# An antibody Fv against cytochrome c oxidase assembly factor 6

Our target is cytochrome c oxidase assembly factor 6 from Saccharomycetales: MGLFSKEKSPEAPNRSKREKCWESRDIYFKCLDRIDVVNPLDKNVQDKISKNCSKEDAQFQKDCVASWVKYFKEKRPFDIKKEKILREAAEQQANAKIEK

Our starting Fv, numbered sequentially along each chain: VH: EVQLQESGPSLVKPSQTLSLTCSVTGDSVTRKIWSWIRKFPGNKLEYMGYIEPDGDTEYHPSLKSRISITRDTSKNQYYLQLNSVTTEDTATYYCASDDGVVWGAGTTVTVSS VL: DIVLTQSPATLSVTPGDSVSLSCRASQSVKYNLHWYQQKSHESPRLLIKYAVIKESGIPSRFSGSGSGTDFTLSINSVETEDFGMYFCQQSREDPTTFGGGTKLEIK

Predicted complex (target, then binder):
Amino acid sequence: MGLFSKEKSPEAPNRSKREKCWESRDIYFKCLDRIDVVNPLDKNVQDKISKNCSKEDAQFQKDCVASWVKYFKEKRPFDIKKEKILREAAEQQANAKIEK
Amino acid sequence: EVQLQESGPSLVKPSQTLSLTCSVTGDSVTRKIWSWIRKFPGNKLEYMGYIEPDGDTEYHPSLKSRISITRDTSKNQYYLQLNSVTTEDTATYYCASDDGVVWGAGTTVTVSS
Amino acid sequence: DIVLTQSPATLSVTPGDSVSLSCRASQSVKYNLHWYQQKSHESPRLLIKYAVIKESGIPSRFSGSGSGTDFTLSINSVETEDFGMYFCQQSREDPTTFGGGTKLEIK
């Protein structure tokens, strides 16, 4: 996330609709992780999602307003790439410390 | 391509309300988290707050009592309102996408009697 | 609030020099540290996000390193267009805060 992201706190303490929305999002994204789908908006994966994660997608769309659903789906590829790069950076730093 | 442009008065009197508009082109105001940032004389940057895809907002604690960020989805704009301004609110004001990638050109607001 | 301390406040160099700019956080921000350039009369430009990830379109001479509390922006072979202000910004904890900046100026 860039400048002023919601990444700062793992939980916003203030809204039950947000809690429900983000919980359903996380369940859906865990399902996408299981089937190796990075970009849920890619036309080539729609059949795969429909067959394996349709229940989770439906609940996510029910629990979140459409603007949040679109936002999170568009952001997911970046978040996955970011997490990969940062994990590699941390591993390189740890290996440099251990290297004799 | 996403573009942002601030507009509003360049001079505001103390105790009045500062009102700024950010016009968004190339994307929907409901697709991102959009922010207001200001830069004081002396190159000090301050994050002010943001508006989320569902219209909810979060504000810097020091501004919470006098700031409001709103939007108009039909005009694809979002707004800054800062009440009870003083000369200490003199700054260049920026709108920006929350990922830090797109910034407006900035608008300088002077608070003076 | 997390305080970001940038040093030096001013760095005078000749084009072609390689430089390092420091940003230190008052408590750990992990990798949630971002670098911006701002030239006179321009808006900020994102250079490095999450301490180590170069933003698309940013020249290869820019790189970021560090994690936790100690961060460095490196510019290999400074070019004339690189002079200006450099800010760090943390996104680990509310309120989001910026460093005081480093001015990179021609010697």

Every structure and effect we discuss comes from computation, and none from experiment.

## CDR-H2, CDR-L2 and neighboring loops

We begin with VH D54V. With it applied, predicted binding is greatly reduced. The aspartate lies against target W68 and hydrogen-bonds to it, while the valine variant finds no reliable placement. Valine's side chain cannot make that bond, which suggests the polar contact matters. The starting design remains our best so far, the incumbent.

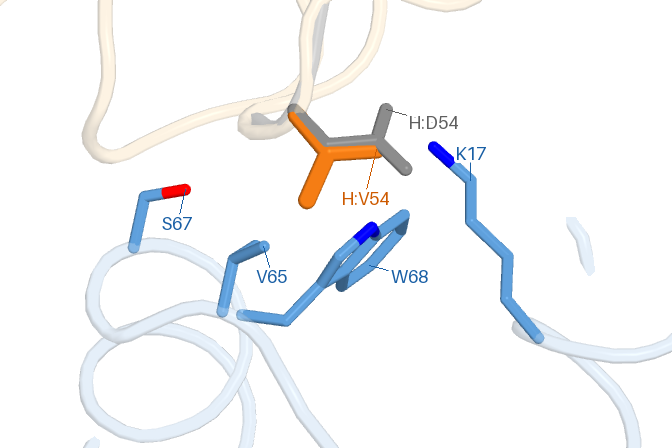
VH D54V overlaid on the earlier pose, old side chain gray and new orange, with target K17, V65, S67 and W68 in blue. In every panel, a dashed line is a polar contact in that particular model; the description keeps to bonds found in a majority of the models.

Next we look at VL Y50L, and the predicted call is much weaker binding. The tyrosine hydrogen-bonds to target E7 and rests against E7, F78, K82 and L86. With leucine, no convincing complex forms, so hydrophobicity alone apparently cannot replace the broad ring and its hydroxyl.

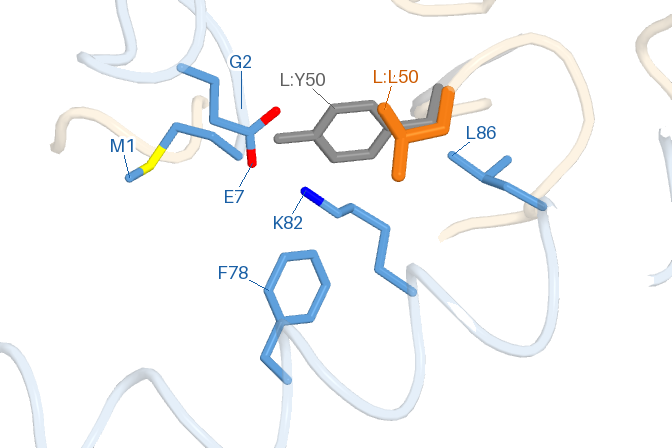
VL Y50L overlaid on the earlier pose, near target E7, F78, K82 and L86.

When VH D99L/VL Y50H goes into the incumbent, modelled binding is severely weakened. VH D99 has no stable contact to lose, whereas VL Y50 has those we just met. The variant cannot be placed reliably. We may suspect the smaller, more polar histidine, but this step cannot separate the changes.

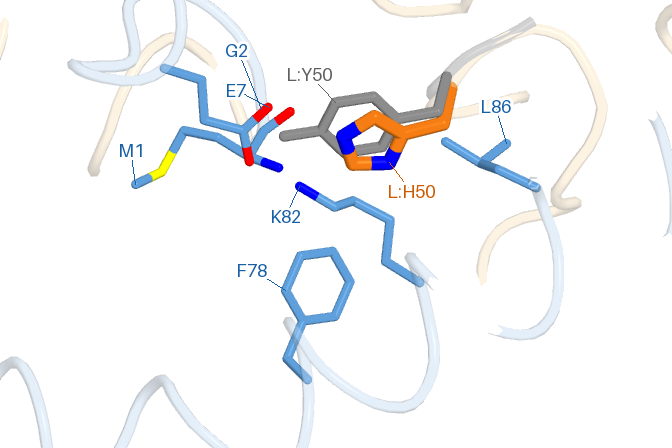
VL Y50H overlaid on the earlier pose, near target E7, F78, K82 and L86.

VH R31Q/P53L probably makes no difference to binding, by prediction. Glutamine replaces a like-charge encounter with target K70 by a hydrogen bond. Leucine keeps proline's packing against target S67, W68 and Y71, but the backbone hydrogen bond to S67 disappears. A gain and a loss may cancel, and we keep the starting design.

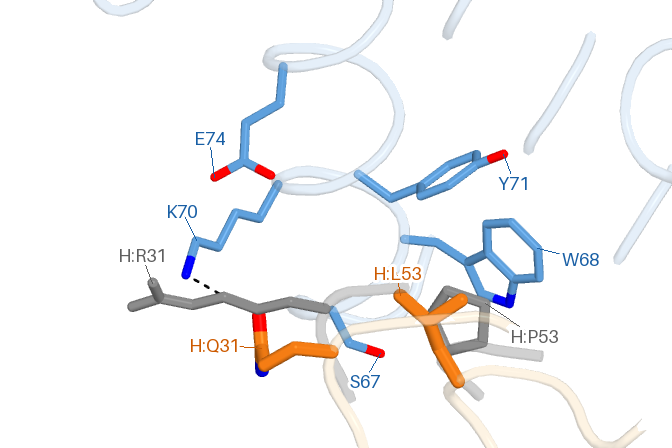
VH R31Q/P53L with target S67, W68, K70, Y71 and E74.

## CDR-L1 and CDR-L2

With VL N32D applied, binding is predicted to improve. Neither asparagine nor aspartate touches the target steadily, so direct contacts don't explain this. Elsewhere, VH I37 now meets target L3, and VH E58 gains packing and a salt bridge with target K8, so the benefit may be indirect. This design becomes the incumbent.

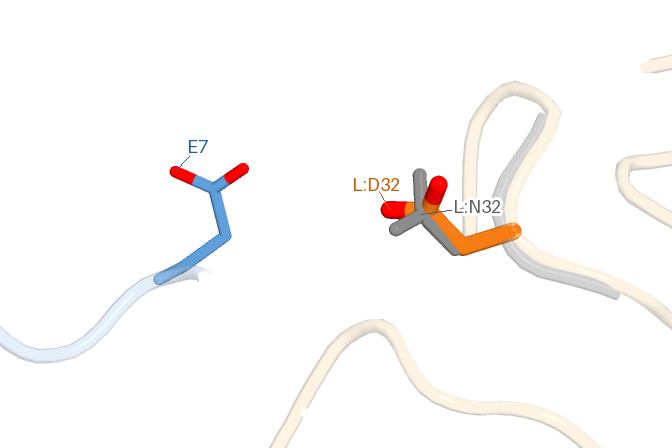
VL N32D with target E7.

Now consider VL Y50F, where the prediction is reduced binding. In the incumbent, the tyrosine lies against target F4, F78, K82 and L86. Phenylalanine keeps all but F78, and VH E58 loses its hold on target K8. The hydroxyl has no hydrogen bond to the target in this incumbent, so perhaps it helps position the ring. The tyrosine stays.

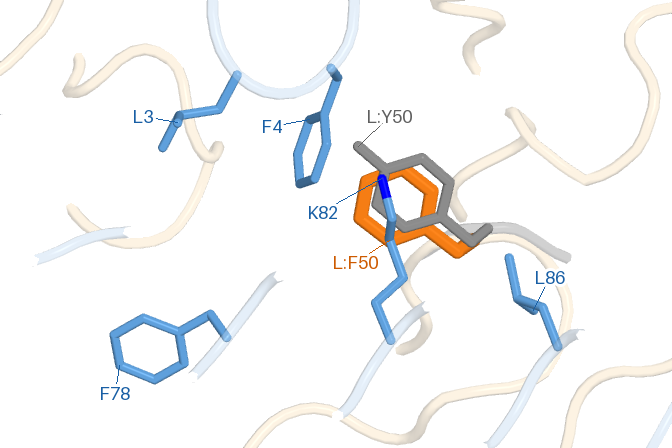
VL Y50F with target L3, F4, F78, K82 and L86.

When we introduce VL Y31T/I53F, computed binding falls sharply. VL Y31 covers target L86 and A89 and hydrogen-bonds to Q93, while VL I53 sits against target K82 and I85. The variant has no dependable pose. Threonine may be too short for this helical surface, or phenylalanine too bulky.

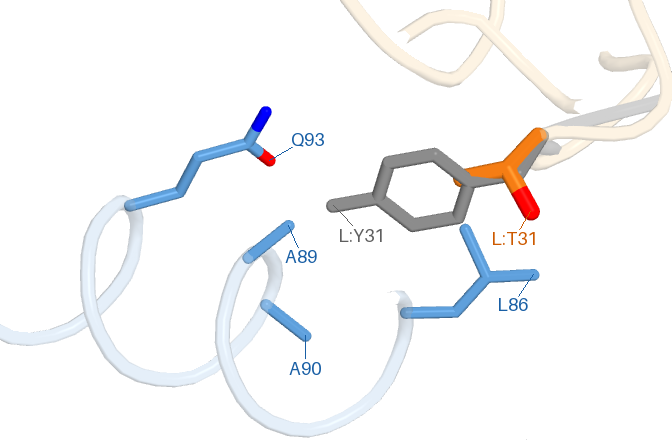
VL Y31T overlaid on the earlier pose, near target L86, A89, A90 and Q93.

VL Y31R/I53M is expected to impair binding severely. The same helix contacts are at stake, and again no trustworthy complex emerges. A flexible, charged arginine could be a poor substitute for a ring lying on leucine and alanine, although neither change is tested alone. We carry neither pair forward.

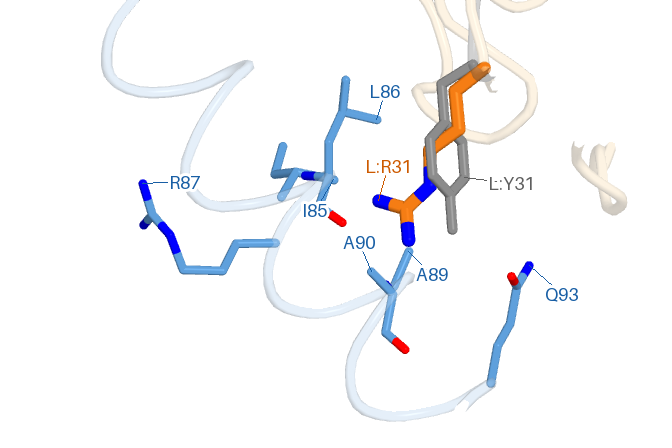
VL Y31R overlaid on the earlier pose, near target I85, L86, A89 and Q93.

## The target's N-terminal loop and adjoining helices

With VH Y50E/VL I53F applied, predicted binding is greatly reduced. This tyrosine, in CDR-H2, contacts target M1, G2 and S5, and VL I53 contacts target K82 and I85. The variant's placement is too uncertain to read. Trading a ring for a charge could remove support for the loop, but VL I53F also appears in an earlier steep loss, so either change could be responsible.

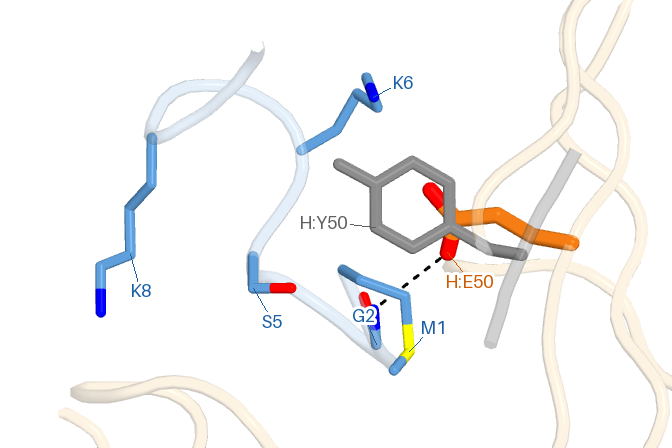
VH Y50E with target M1, G2, S5, K6 and K8.

We turn to VH E52Y/VL T96L, and the predicted call is unchanged binding. VH E52 forms salt bridges with target K8 and R18 and touches W68; tyrosine instead lies against R18 and W68. VL position 96 goes from grazing target M1 and G2 to grazing L3 and S5. Other contacts vanish, including the salt bridge from VH D54 to target R18. New packing may offset these losses, and the incumbent stands.

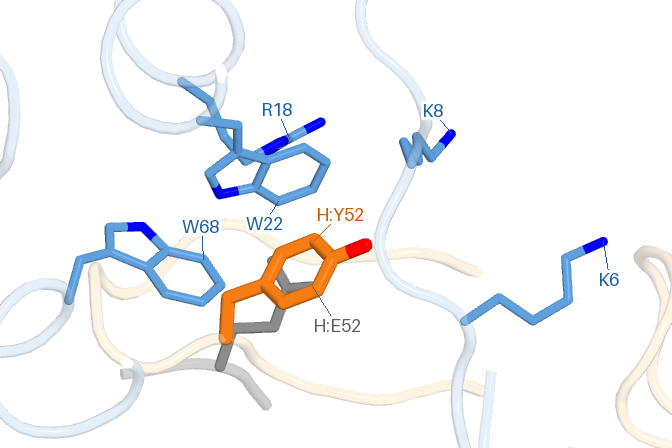
VH E52Y with target K6, K8, R18, W22 and W68.

When VH G100F enters the incumbent, modelled binding is weakened. This CDR-H3 glycine just brushes target L3, and phenylalanine finds no lasting contact. The pose shifts: VH I33 gains target W68, but VH I37 loses target L3 and VH Y47 loses target M1 and G2. Added bulk or lost backbone freedom may unsettle the target's loop. We keep glycine.

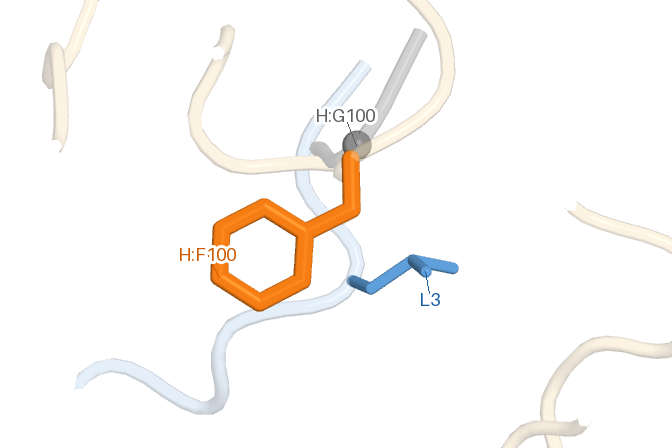
VH G100F with target L3.

## The light-chain loops

VL I53M/D94F probably improves binding, according to the prediction. Methionine retains isoleucine's contacts with target K82 and I85 and also reaches F78, as a longer, flexible chain might. In CDR-L3, the aspartate's packing and hydrogen bond to the backbone of target M1 give way to phenylalanine's glancing contact with target F4 and K6. VH I37 and VH Y47 also lose contacts with the target's N-terminus.

The extra helix packing is a plausible cause, though credit belongs to the pair, and both join the incumbent. Since methionine is accommodated here, VL Y31R looks the likelier source of the earlier VL Y31R/I53M loss.

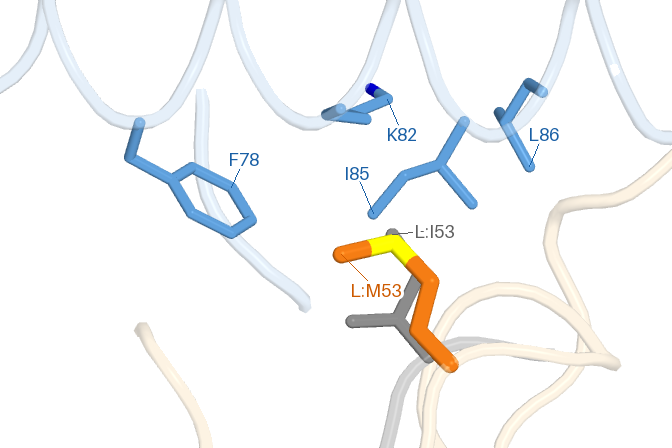
VL I53M with target F78, K82, I85 and L86.

With VL F94Y/T96D applied, binding is predicted to be maintained. VL position 94 swaps faint contact with target F4 and K6 for faint contact with K8. The threonine rests on target F4, while aspartate has no steady partner. These contacts seem to carry little weight, and the incumbent stays.

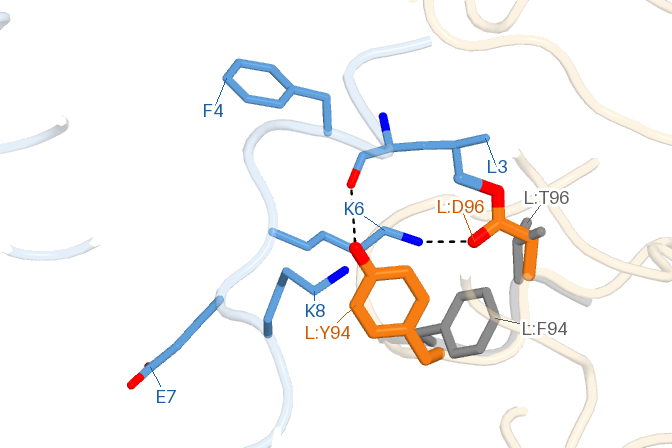
VL F94Y/T96D with target L3, F4, K6, E7 and K8.

For VL K30D, the predicted call is essentially no effect on binding. Neither side chain engages the target consistently, which may be why even a charge reversal passes unnoticed in this part of CDR-L1. We retain lysine.

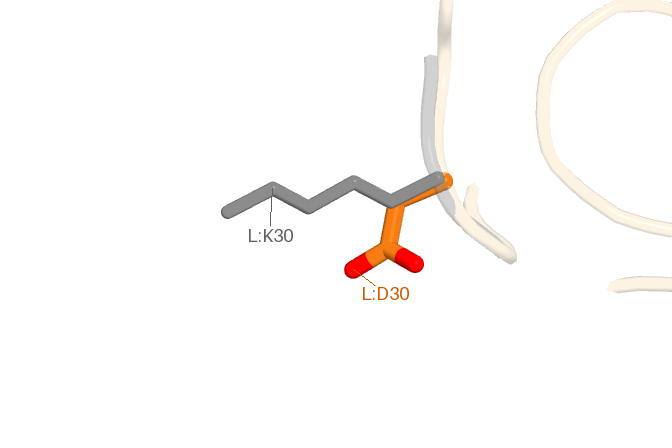
VL K30D, with no target residue close enough to draw.

## CDR-H2 together with CDR-L2 and CDR-L3

When we introduce VH E52L/D54E with VL Y50H/F94T, computed binding drops steeply. In the incumbent, both VH acids form salt bridges with target R18 and touch W68, to which VH D54 also hydrogen-bonds. VL Y50 lies against target L3, F78, K82 and L86, while VL F94 only skims the target. The variant yields no credible pose. No single change can be blamed, but VH D54 and VL Y50 have each been sensitive when changed alone.

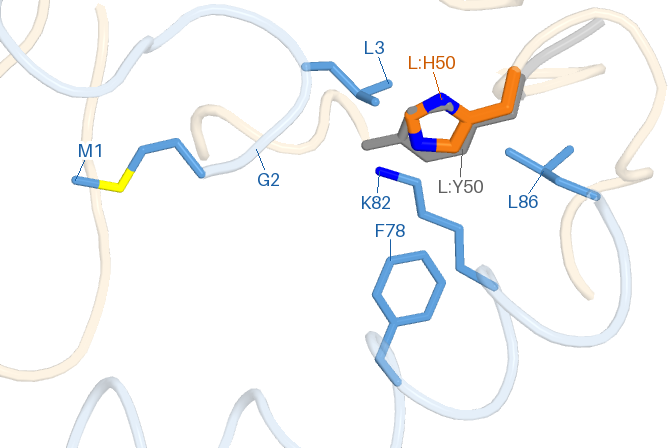
VL Y50H overlaid on the earlier pose, near target L3, F78, K82 and L86.

VH E52L/T57A with VL R92E/T96S is expected to improve binding. Leucine keeps the contact with target W68 but gives up the salt bridge to R18. VH position 57 has no steady contact before or after. VL E92 preserves the backbone hydrogen bond to target K6 and adds a salt bridge to it. At VL position 96, packing against target F4 fades to light contact with L3 and F4. Meanwhile, VH E58 regains its packing and salt bridge with target K8.

Better charge matching with the loop's lysines is a reasonable inference, though this step isolates nothing. All four changes go forward.

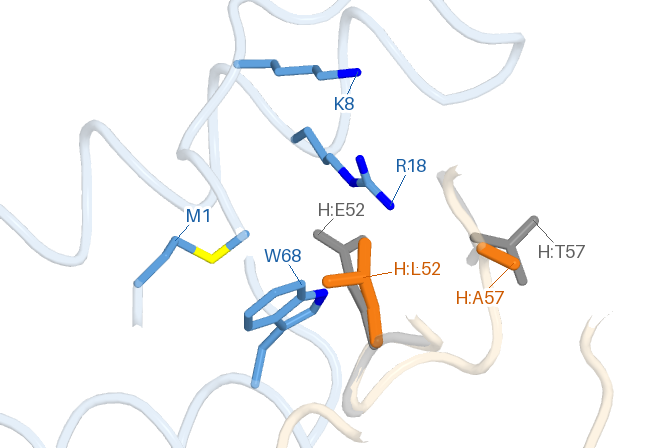
VH E52L/T57A with target M1, K8, R18 and W68.

## The whole interface

Our best design carries VH E52L/T57A and VL N32D/I53M/R92E/D94F/T96S. It is predicted to bind far better than the start, with a confidently modelled interface.

Here is its sequence: VH: EVQLQESGPSLVKPSQTLSLTCSVTGDSVTRKIWSWIRKFPGNKLEYMGYILPDGDAEYHPSLKSRISITRDTSKNQYYLQLNSVTTEDTATYYCASDDGVVWGAGTTVTVSS VL: DIVLTQSPATLSVTPGDSVSLSCRASQSVKYDLHWYQQKSHESPRLLIKYAVMKESGIPSRFSGSGSGTDFTLSINSVETEDFGMYFCQQSEEFPSTFGGGTKLEIK

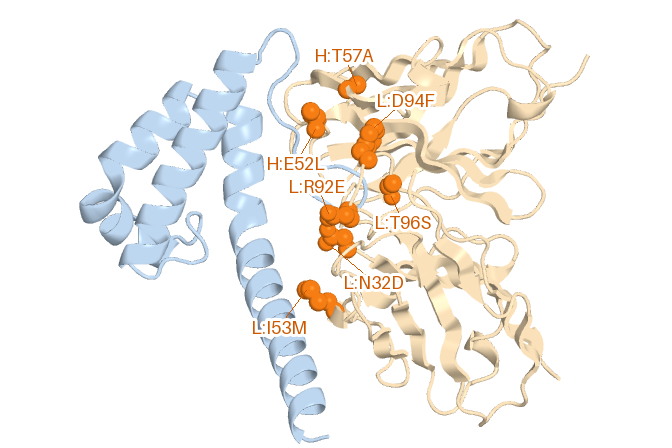
The final complex, target pale blue and binder pale orange, with side chains that differ from the start as orange spheres.

So what does this target want? Along its helical surface from F78 to Q93, the predictions favor tyrosine at VL position 50, where even phenylalanine falls short. On evidence from paired changes, they also favor tyrosine at VL position 31 and a nonaromatic hydrophobic side chain, such as methionine, at VL position 53.

Around target R18 and W68, they favor keeping VH D54, with VH D56 also pairing with R18, while VH position 52 accommodates leucine or tyrosine in the combinations tried. For the N-terminal loop, they favor acids at VL position 92 and VH position 58, facing target K6 and K8. In the final model, VH D98 holds that loop's backbone, and a largely hydrophobic pocket including VH I37, VH Y47, VH W103 and VL L46 receives target L3 and F4.

The predictions argue against replacing VL Y50, putting valine at VH position 54, or putting phenylalanine at VH position 100. Less directly, they also discourage phenylalanine at VL position 53 and removing the rings of VL Y31 or VH Y50.